# Mutating a minibinder against a Clostridium phosphoesterase

The target is a phosphoesterase from Clostridium.

Target sequence: MLVAVVSDSHNNSEAVDLAKKAISKCDVLLFLGDGEGDLENLTEGFKGEVYAVCGNCDFKMINPVERIVILNDKKIYMTHGNKYNVNFGFNSIYYRGREVDADIVLYGHTHIPMIKHEGDMIIMNPGSVSSGRGVKFRMSIGYLKIVKNQPVEAFIEELK

Starting binder sequence: MLRLKFEAYNRDGDLITVIIEHTEKSWKITFEKDGNTAEYPLPPDATLEEVLEFAFERLYFLN

Predicted starting complex, target first:
């Protein structure tokens, strides 16, 4: 199972069009917020399952502020991250992941791509699909490869 | 502190557990099925009627 992880699209239609191509072969899309209005375009023609959370810029709260999603027996906790002070580190979101026994914790908000392994738990921020805050990754997307009875593989790619 | 728990169907006919809790800081709506969860906060001064209307609207489209 190949899972796309997209965050912080912020109404950038060019970035969304590139992301549509990048997710086309994935089985699942996980959207981490700050672009609820982009989901219709992003998911147009996408055949996989879509799970989304809202971010601090998503005033309508169409999507929940947090979710737990089970994929191939892996527990994924997803949130935008704004309520966990993620700009100052990942301790609070790590403890939330442990509290719910998550295998994978996904967050956005910082626009900074990151993957951290804390024991058997993976913590990932895919960065921003449109407005990255690192010089090297102006546009990025995350992926998870989830195969039953295998370690989860997580990686981040620049969106071109 | 108020806590309600019931089951209701979404658009696709899935039976979803709905949990609504009122604390001093917020209302919290949790949807649950088979270990999957989705959570929404609402302002603490919302009425129960407003919270239920919001919950059923979100439940209907819940993936």
């Amino acid at each position: 199972m190949l899972v796309a992880v997209v965050s912080d699209s912020h109404n950038n239609s060019e970035a969304v069009d590139l992301a549509k191509k990048a997710i086309s072969k994935c089985d699942v899309l996980l959207f981490l917020g700050d672009g609820e209005g982009d989901l219709e375009n992003l998911t147009e023609g996408f055949k996989g399952e879509v799970y989304a959370v809202c971010g601090n810029c998503d005033f309508k709260m169409i999507n929940p502020v947090e979710r737990i999603v089970i994929l191939n027996d892996k527990k994924i906790y997803m949130t935008h991250g704004n309520k966990y002070n993620v700009n100052f580190g990942f301790n609070s979101i790590y403890y939330r992941g442990r509290e719910v026994d998550a295998d994978i914790v996904l967050y956005g908000h910082t626009h900074i791509p990151m993957i951290k392994h804390e024991g058997d738990m993976i913590i990932m921020n895919p960065g921003s699909v449109s407005s990255g805050r690192g010089v090297k990754f102006r546009m990025s997307i995350g992926y998870l490869k989830i195969v039953k009875n295998q370690p989860v593989e997580a990686f981040i790619e620049e969106l071109k | 502190m108020l806590r309600l728990k019931f089951e209701a169907y979404n658009r696709d006919g899935d039976l979803i557990t709905v949990i609504i809790e009122h604390t001093e800081k917020s209302w919290k709506i949790t949807f649950e099925k088979d270990g999957n969860t989705a959570e929404y906060p609402l302002p603490p001064d919302a009425t129960l009627e407003e919270v239920l209307e919001f919950a059923f609207e979100r439940l209907y489209f819940l993936n």

Every structure and binding outcome here comes from computation rather than experiment.

## P41M

Problem: Is P41M, in strand 4 of the starting binder, a mutation I'd regret ordering?

Solution: Probably; predicted binding gets worse. Binder Pro41 rests against target Met61 and Val65. With methionine here, the binder adopts a different pose, and the new side chain meets target Ile156 instead. The compact, rigid proline ring may help hold the original arrangement. The starting design remains the current lead.

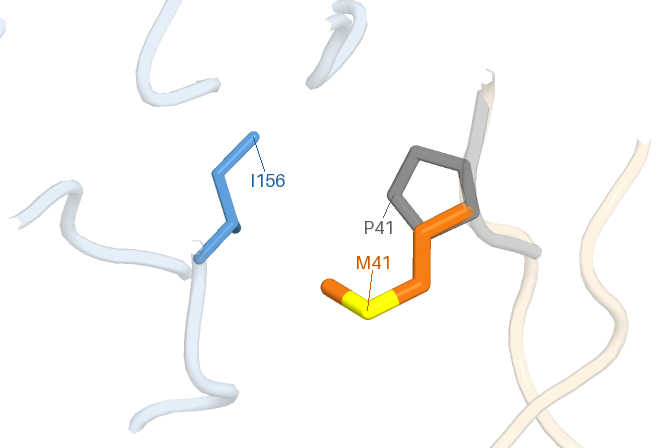
P41M is shown near target Ile156, with the old side chain in gray, the new one in orange and the target in blue. Throughout, dashed lines are the polar contacts of just the one model drawn; only those that persist from model to model count as bonds in the text.

## P41T

Problem: What happens to binding in the P41T mutant?

Solution: It is predicted to fall sharply. Where proline lies against target Met61 and Val65, threonine leaves the binder without a reliable placement. A polar hydroxyl may be a poor match for these hydrophobic neighbours, and the ring's restraint on the backbone is gone too.

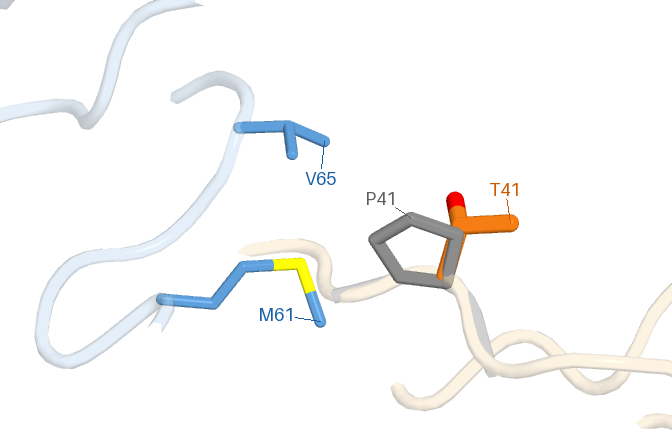
P41T is overlaid on the current lead's pose, beside target Met61 and Val65.

## Y40F

Problem: If Y40F, in strand 4, were adopted, would it be worth keeping?

Solution: Not especially; predicted binding barely changes. Binder Tyr40 hydrogen-bonds to the backbone of target Ile62 and nestles against target Ile62, Asn63 and Pro64. Phenylalanine, lacking the hydroxyl, loses that bond and trades the Ile62 contact for target Met61, which binder Phe54 now also touches. Either the ring does most of the work or the new packing offsets the loss. Tyrosine stays.

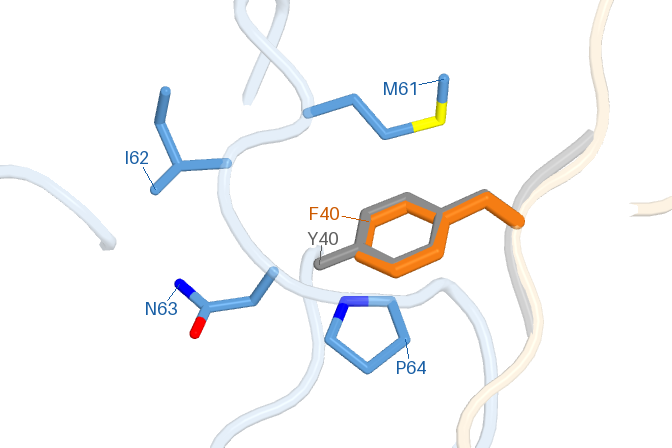
Y40F is shown with target Met61, Ile62, Asn63 and Pro64.

## P41V

Problem: Does P41V undermine what the current lead already does well, or build on it?

Solution: It undermines it, with weaker predicted binding. The binder changes pose, exchanging proline's contacts with target Met61 and Val65 for a glancing approach to target Pro113 and Phe137. Valine is hydrophobic and close to proline in size, so the three replacements together suggest that the ring's shape or rigidity is what matters.

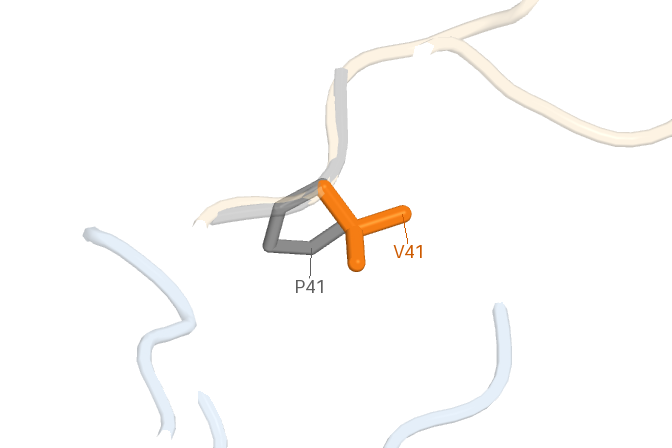
P41V is shown with the two binders superimposed.

## R58L

Problem: Does binding survive R58L, in helix 1, intact?

Solution: No, it is predicted to weaken. Binder Arg58 hydrogen-bonds to the backbone of target Lys60 and Met61 and leans on target Ile62. Leucine makes no lasting contact, and the binder sits differently. A likely reason is that a hydrocarbon side chain has no hydrogen bonds to offer backbone carbonyls.

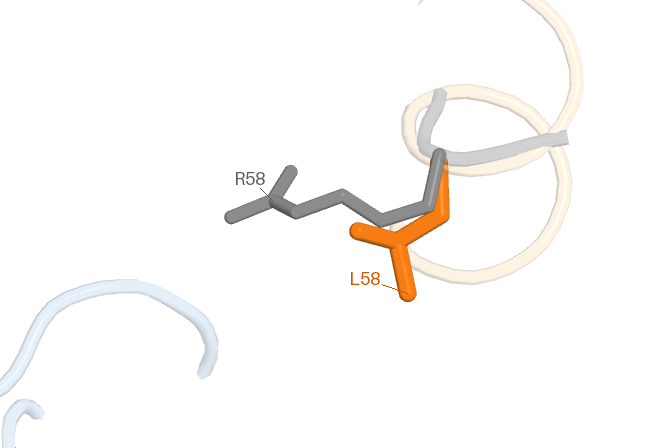
R58L is shown with the two binders superimposed.

## R58Q

Problem: Would I regret ordering R58Q?

Solution: Probably; predicted binding gets much worse. Arginine's hold on the target loop from Lys60 to Ile62 gives way to a complex that cannot be modelled with confidence. Glutamine can donate hydrogen bonds but is shorter and uncharged, so polarity alone seems insufficient.

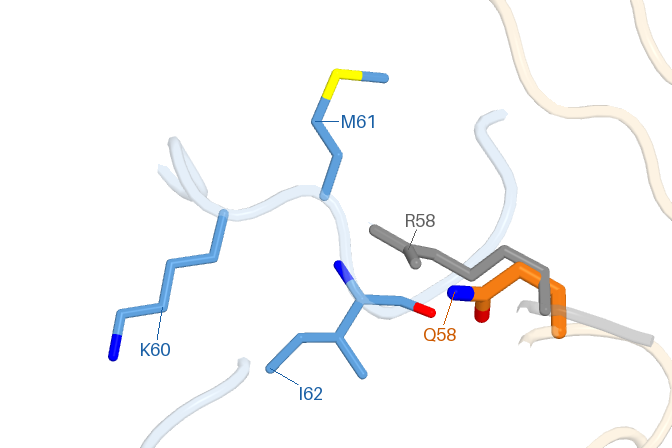
R58Q is shown with target Lys60, Met61 and Ile62.

## R58M

Problem: What happens to binding in the R58M mutant?

Solution: It is expected to drop steeply. The pose changes, and methionine finds no stable partner to replace arginine's contacts with target Lys60, Met61 and Ile62. Since a long, flexible chain is not enough either, the position appears to need arginine's combination of reach and charged hydrogen-bond donors.

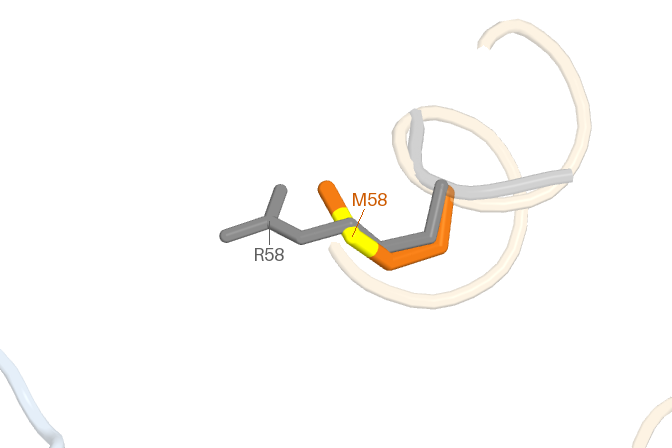
R58M is shown with the two binders superimposed.

## T37I

Problem: If T37I, in strand 4, were adopted, would it be worth keeping?

Solution: Not especially; computed binding is about the same. Binder Thr37 pairs backbone to backbone with target Ile68 and also hydrogen-bonds to that backbone through its side chain. Isoleucine keeps the pairing and replaces the hydroxyl's bond with hydrophobic contact on Ile68. Elsewhere, binder Phe54 gains contact with target Met61, while binder Glu39 stops packing against target Glu66. The gains and losses seem to cancel, and the mutation is not carried forward.

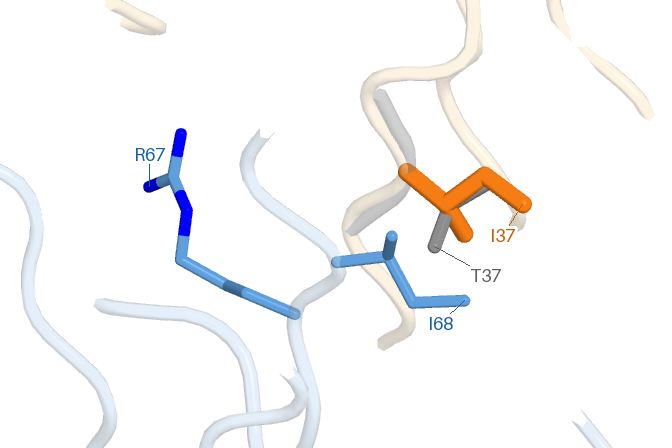
T37I is shown with target Arg67 and Ile68.

## N36L

Problem: Does N36L, in strand 4, undermine the current lead or build on it?

Solution: It undermines it badly, according to the prediction. Binder Asn36 hydrogen-bonds to the backbone of target Ile70, and with leucine no dependable pose emerges. Leucine has similar bulk but no amide, which suggests that this polar link helps secure the end of the strand.

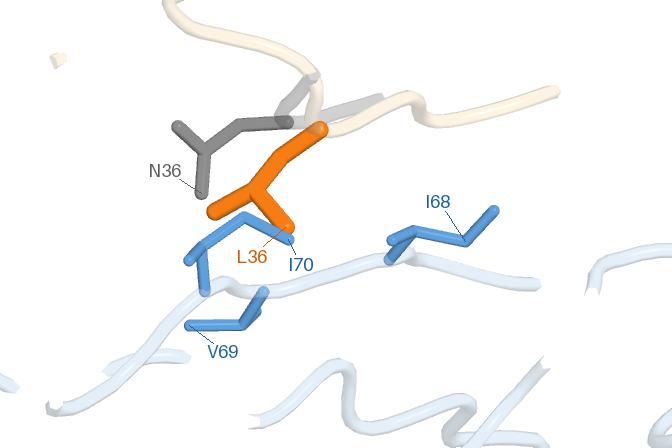
N36L is overlaid on the current lead's pose, beside target Ile68, Val69 and Ile70.

## E39M

Problem: Does binding survive E39M, in strand 4, intact?

Solution: Yes, and it is predicted to improve. Binder Glu39 forms backbone hydrogen bonds with target Val65 and Glu66, but it also lies against Glu66, bringing negative charges together. Methionine preserves the backbone bonds and packs against both residues. The gain plausibly comes from removing the repulsion and adding hydrophobic contact with Val65. This mutant becomes the current lead.

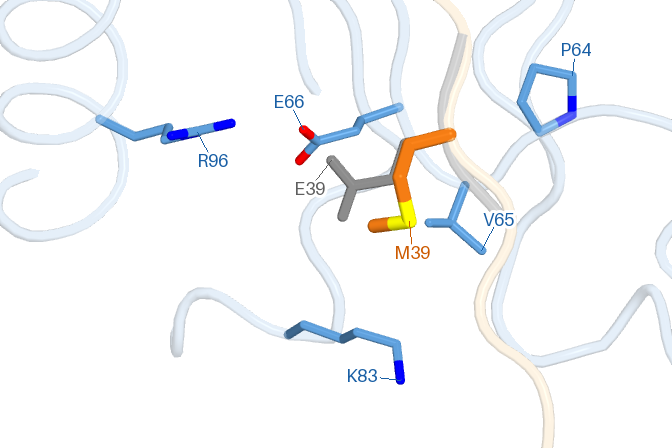
E39M is shown with target Pro64, Val65, Glu66, Lys83 and Arg96.

## A38I

Problem: Is A38I, added beside E39M in strand 4, something I'd regret ordering?

Solution: Probably; predicted binding is far worse. In the current lead, binder Ala38 tucks against target Pro64 and Arg67. The isoleucine mutant cannot be placed on the target with any certainty. Alanine sits between residues that pair with the target's backbone, so extra bulk may push the strands apart.

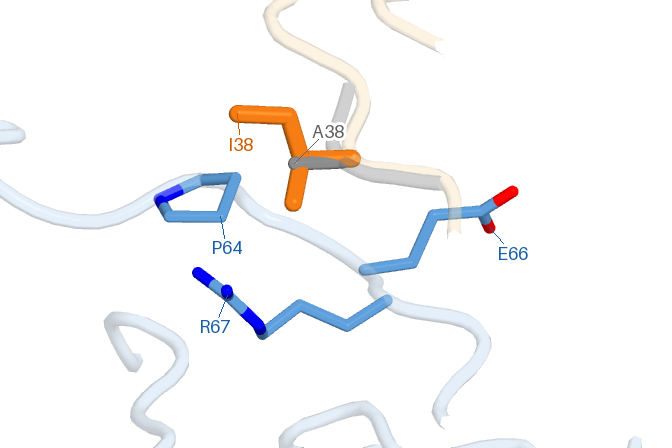
A38I is shown with target Pro64, Glu66 and Arg67.

## T37W

Problem: What happens to binding when T37W joins E39M?

Solution: It is predicted to go up. Tryptophan gives up threonine's side-chain hydrogen bond to target Ile68 but keeps the backbone pairing, and it spreads across target Glu66, Arg67 and Ile68 to reach Val100 in a helix. Binder Asn36 also gains packing against target Ile70, while binder Ala38 loses touch with target Arg67. Since isoleucine here makes little difference, the benefit probably reflects the broad ring's reach more than hydrophobicity alone. The current lead now carries both T37W and E39M.

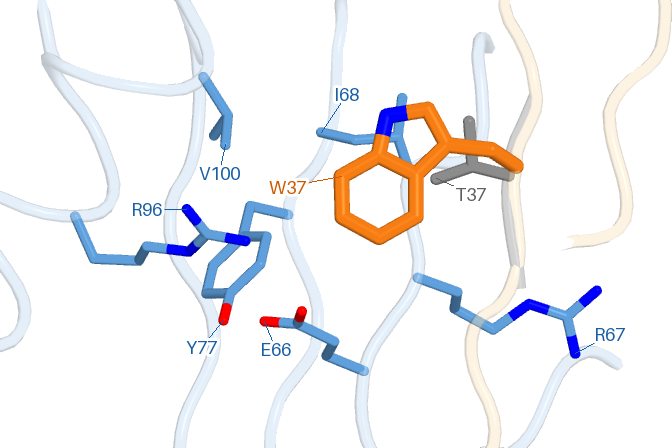
T37W is shown with target Glu66, Arg67, Ile68, Tyr77, Arg96 and Val100.

## A38V

Problem: If A38V were added to T37W and E39M, would it be worth keeping?

Solution: No, predicted binding declines sharply. Valine retains alanine's contact with target Pro64 and adds target Arg67. However, binder Asn36 no longer packs against target Ile70, and binder Tyr40 and Arg58 both lose their packing with target Ile62. Even a modest increase in size seems to lever other parts of the interface loose.

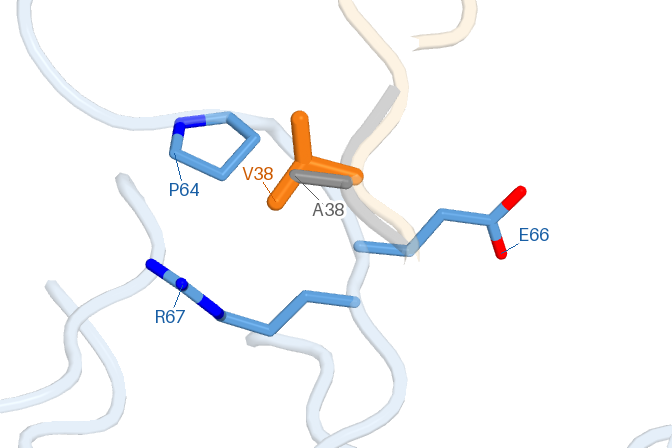
A38V is shown with target Pro64, Glu66 and Arg67.

## F54I

Problem: Does F54I, in helix 1, undermine the current lead or build on it?

Solution: It undermines it; modelled binding is weaker. Binder Phe54 rests on target Met61, whereas isoleucine has no consistent contact with the target. Binder Tyr40 also loses its packing with target Ile62, and binder Arg58 its bond to target Lys60. A new contact between binder Trp37 and target Tyr77 does not make up the difference. The longer aromatic side chain may steady the helix against this target loop.

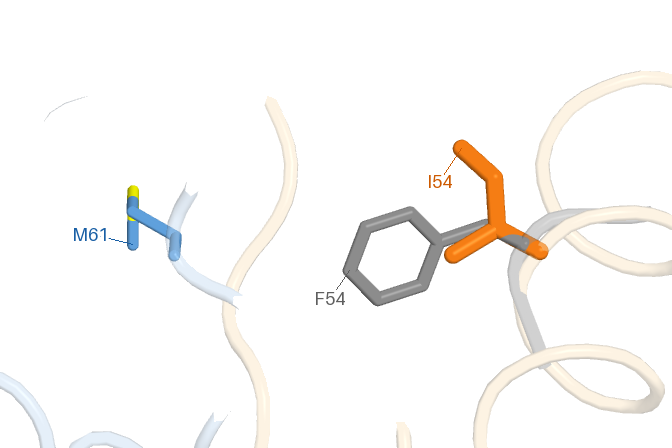
F54I is shown with target Met61.

## Y40R

Problem: Does binding survive Y40R intact?

Solution: No, it is predicted to weaken greatly. Tyrosine bonds to the backbone of target Ile62 and covers the loop from there to Pro64, but with arginine the binder's position becomes uncertain. Given that phenylalanine is tolerated, this site probably needs an aromatic ring, which a flexible, charged chain cannot replace.

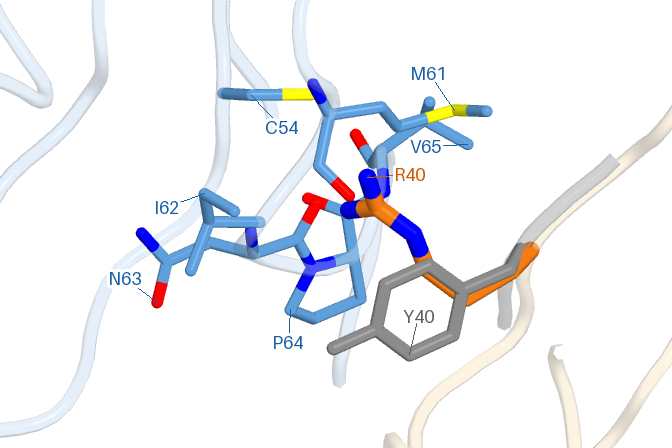
Y40R is overlaid on the current lead's pose, beside target Cys54 and Met61 through Val65.

## N63W

Problem: Would I regret ordering N63W, at the binder's C-terminus?

Solution: Probably; computed binding gets much worse. Binder Asn63, a loop residue, hydrogen-bonds to the backbone of target Val50, lies against target Tyr51 and bonds through its own backbone to target Arg67. Tryptophan merely grazes Arg67. Its large ring apparently cannot fit where the small amide anchors the binder's tail.

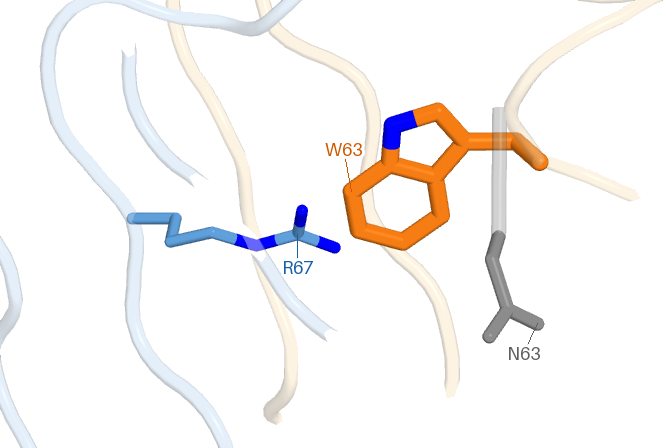
N63W is shown near target Arg67, with the two binders superimposed.

## A38E

Problem: What happens to binding in the A38E mutant?

Solution: It is predicted to go far down. Glutamate keeps alanine's contact with target Pro64 and adds both packing and a salt bridge with target Arg67. Yet binder Asn36 loses its packing against target Ile70, and binder Tyr40 loses its hydrogen bond and packing with target Ile62. As with isoleucine and valine, crowding is the likely cause, and a complementary charge does not compensate. Alanine stays.

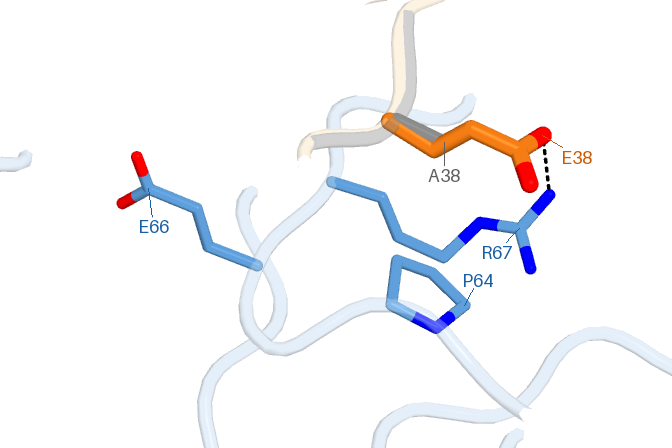
A38E is shown with target Pro64, Glu66 and Arg67.

## T37W with E39M

The best design carries T37W and E39M. Its interface is modelled with confidence, and its predicted binding is far better than that of the starting design.

Final binder sequence: MLRLKFEAYNRDGDLITVIIEHTEKSWKITFEKDGNWAMYPLPPDATLEEVLEFAFERLYFLN

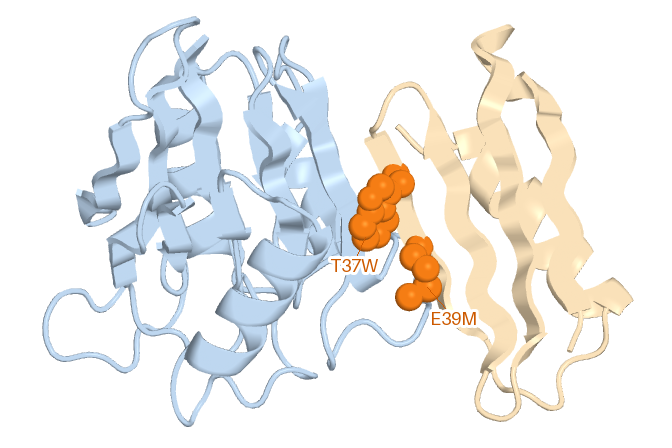
The whole complex is shown with the target in pale blue, the binder in pale orange and the T37W and E39M side chains as orange spheres.

The predictions favor a binder whose strand 4 pairs with the target's backbone at Val65, Glu66 and Ile68. On that binder strand, they prefer a hydrogen-bonding amide at 36, a broad aromatic side chain at 37, a small alanine at 38 and an uncharged, hydrophobic side chain at 39. An aromatic ring at 40, with or without its hydroxyl, and proline at 41 complete the strand's contacts. From the binder's helix, Phe54 and Arg58 hold the target loop around Met61, while binder Asn63 ties the tail to target Val50 and Arg67.

The same predictions argue against a negative charge beside target Glu66, added bulk at binder position 38, and the loss of the rings at 40, 41 and 54. They also favor keeping the polar side chains at 36, 58 and 63, which bond to the target's backbone. New contacts appear to help only when that arrangement stays in place.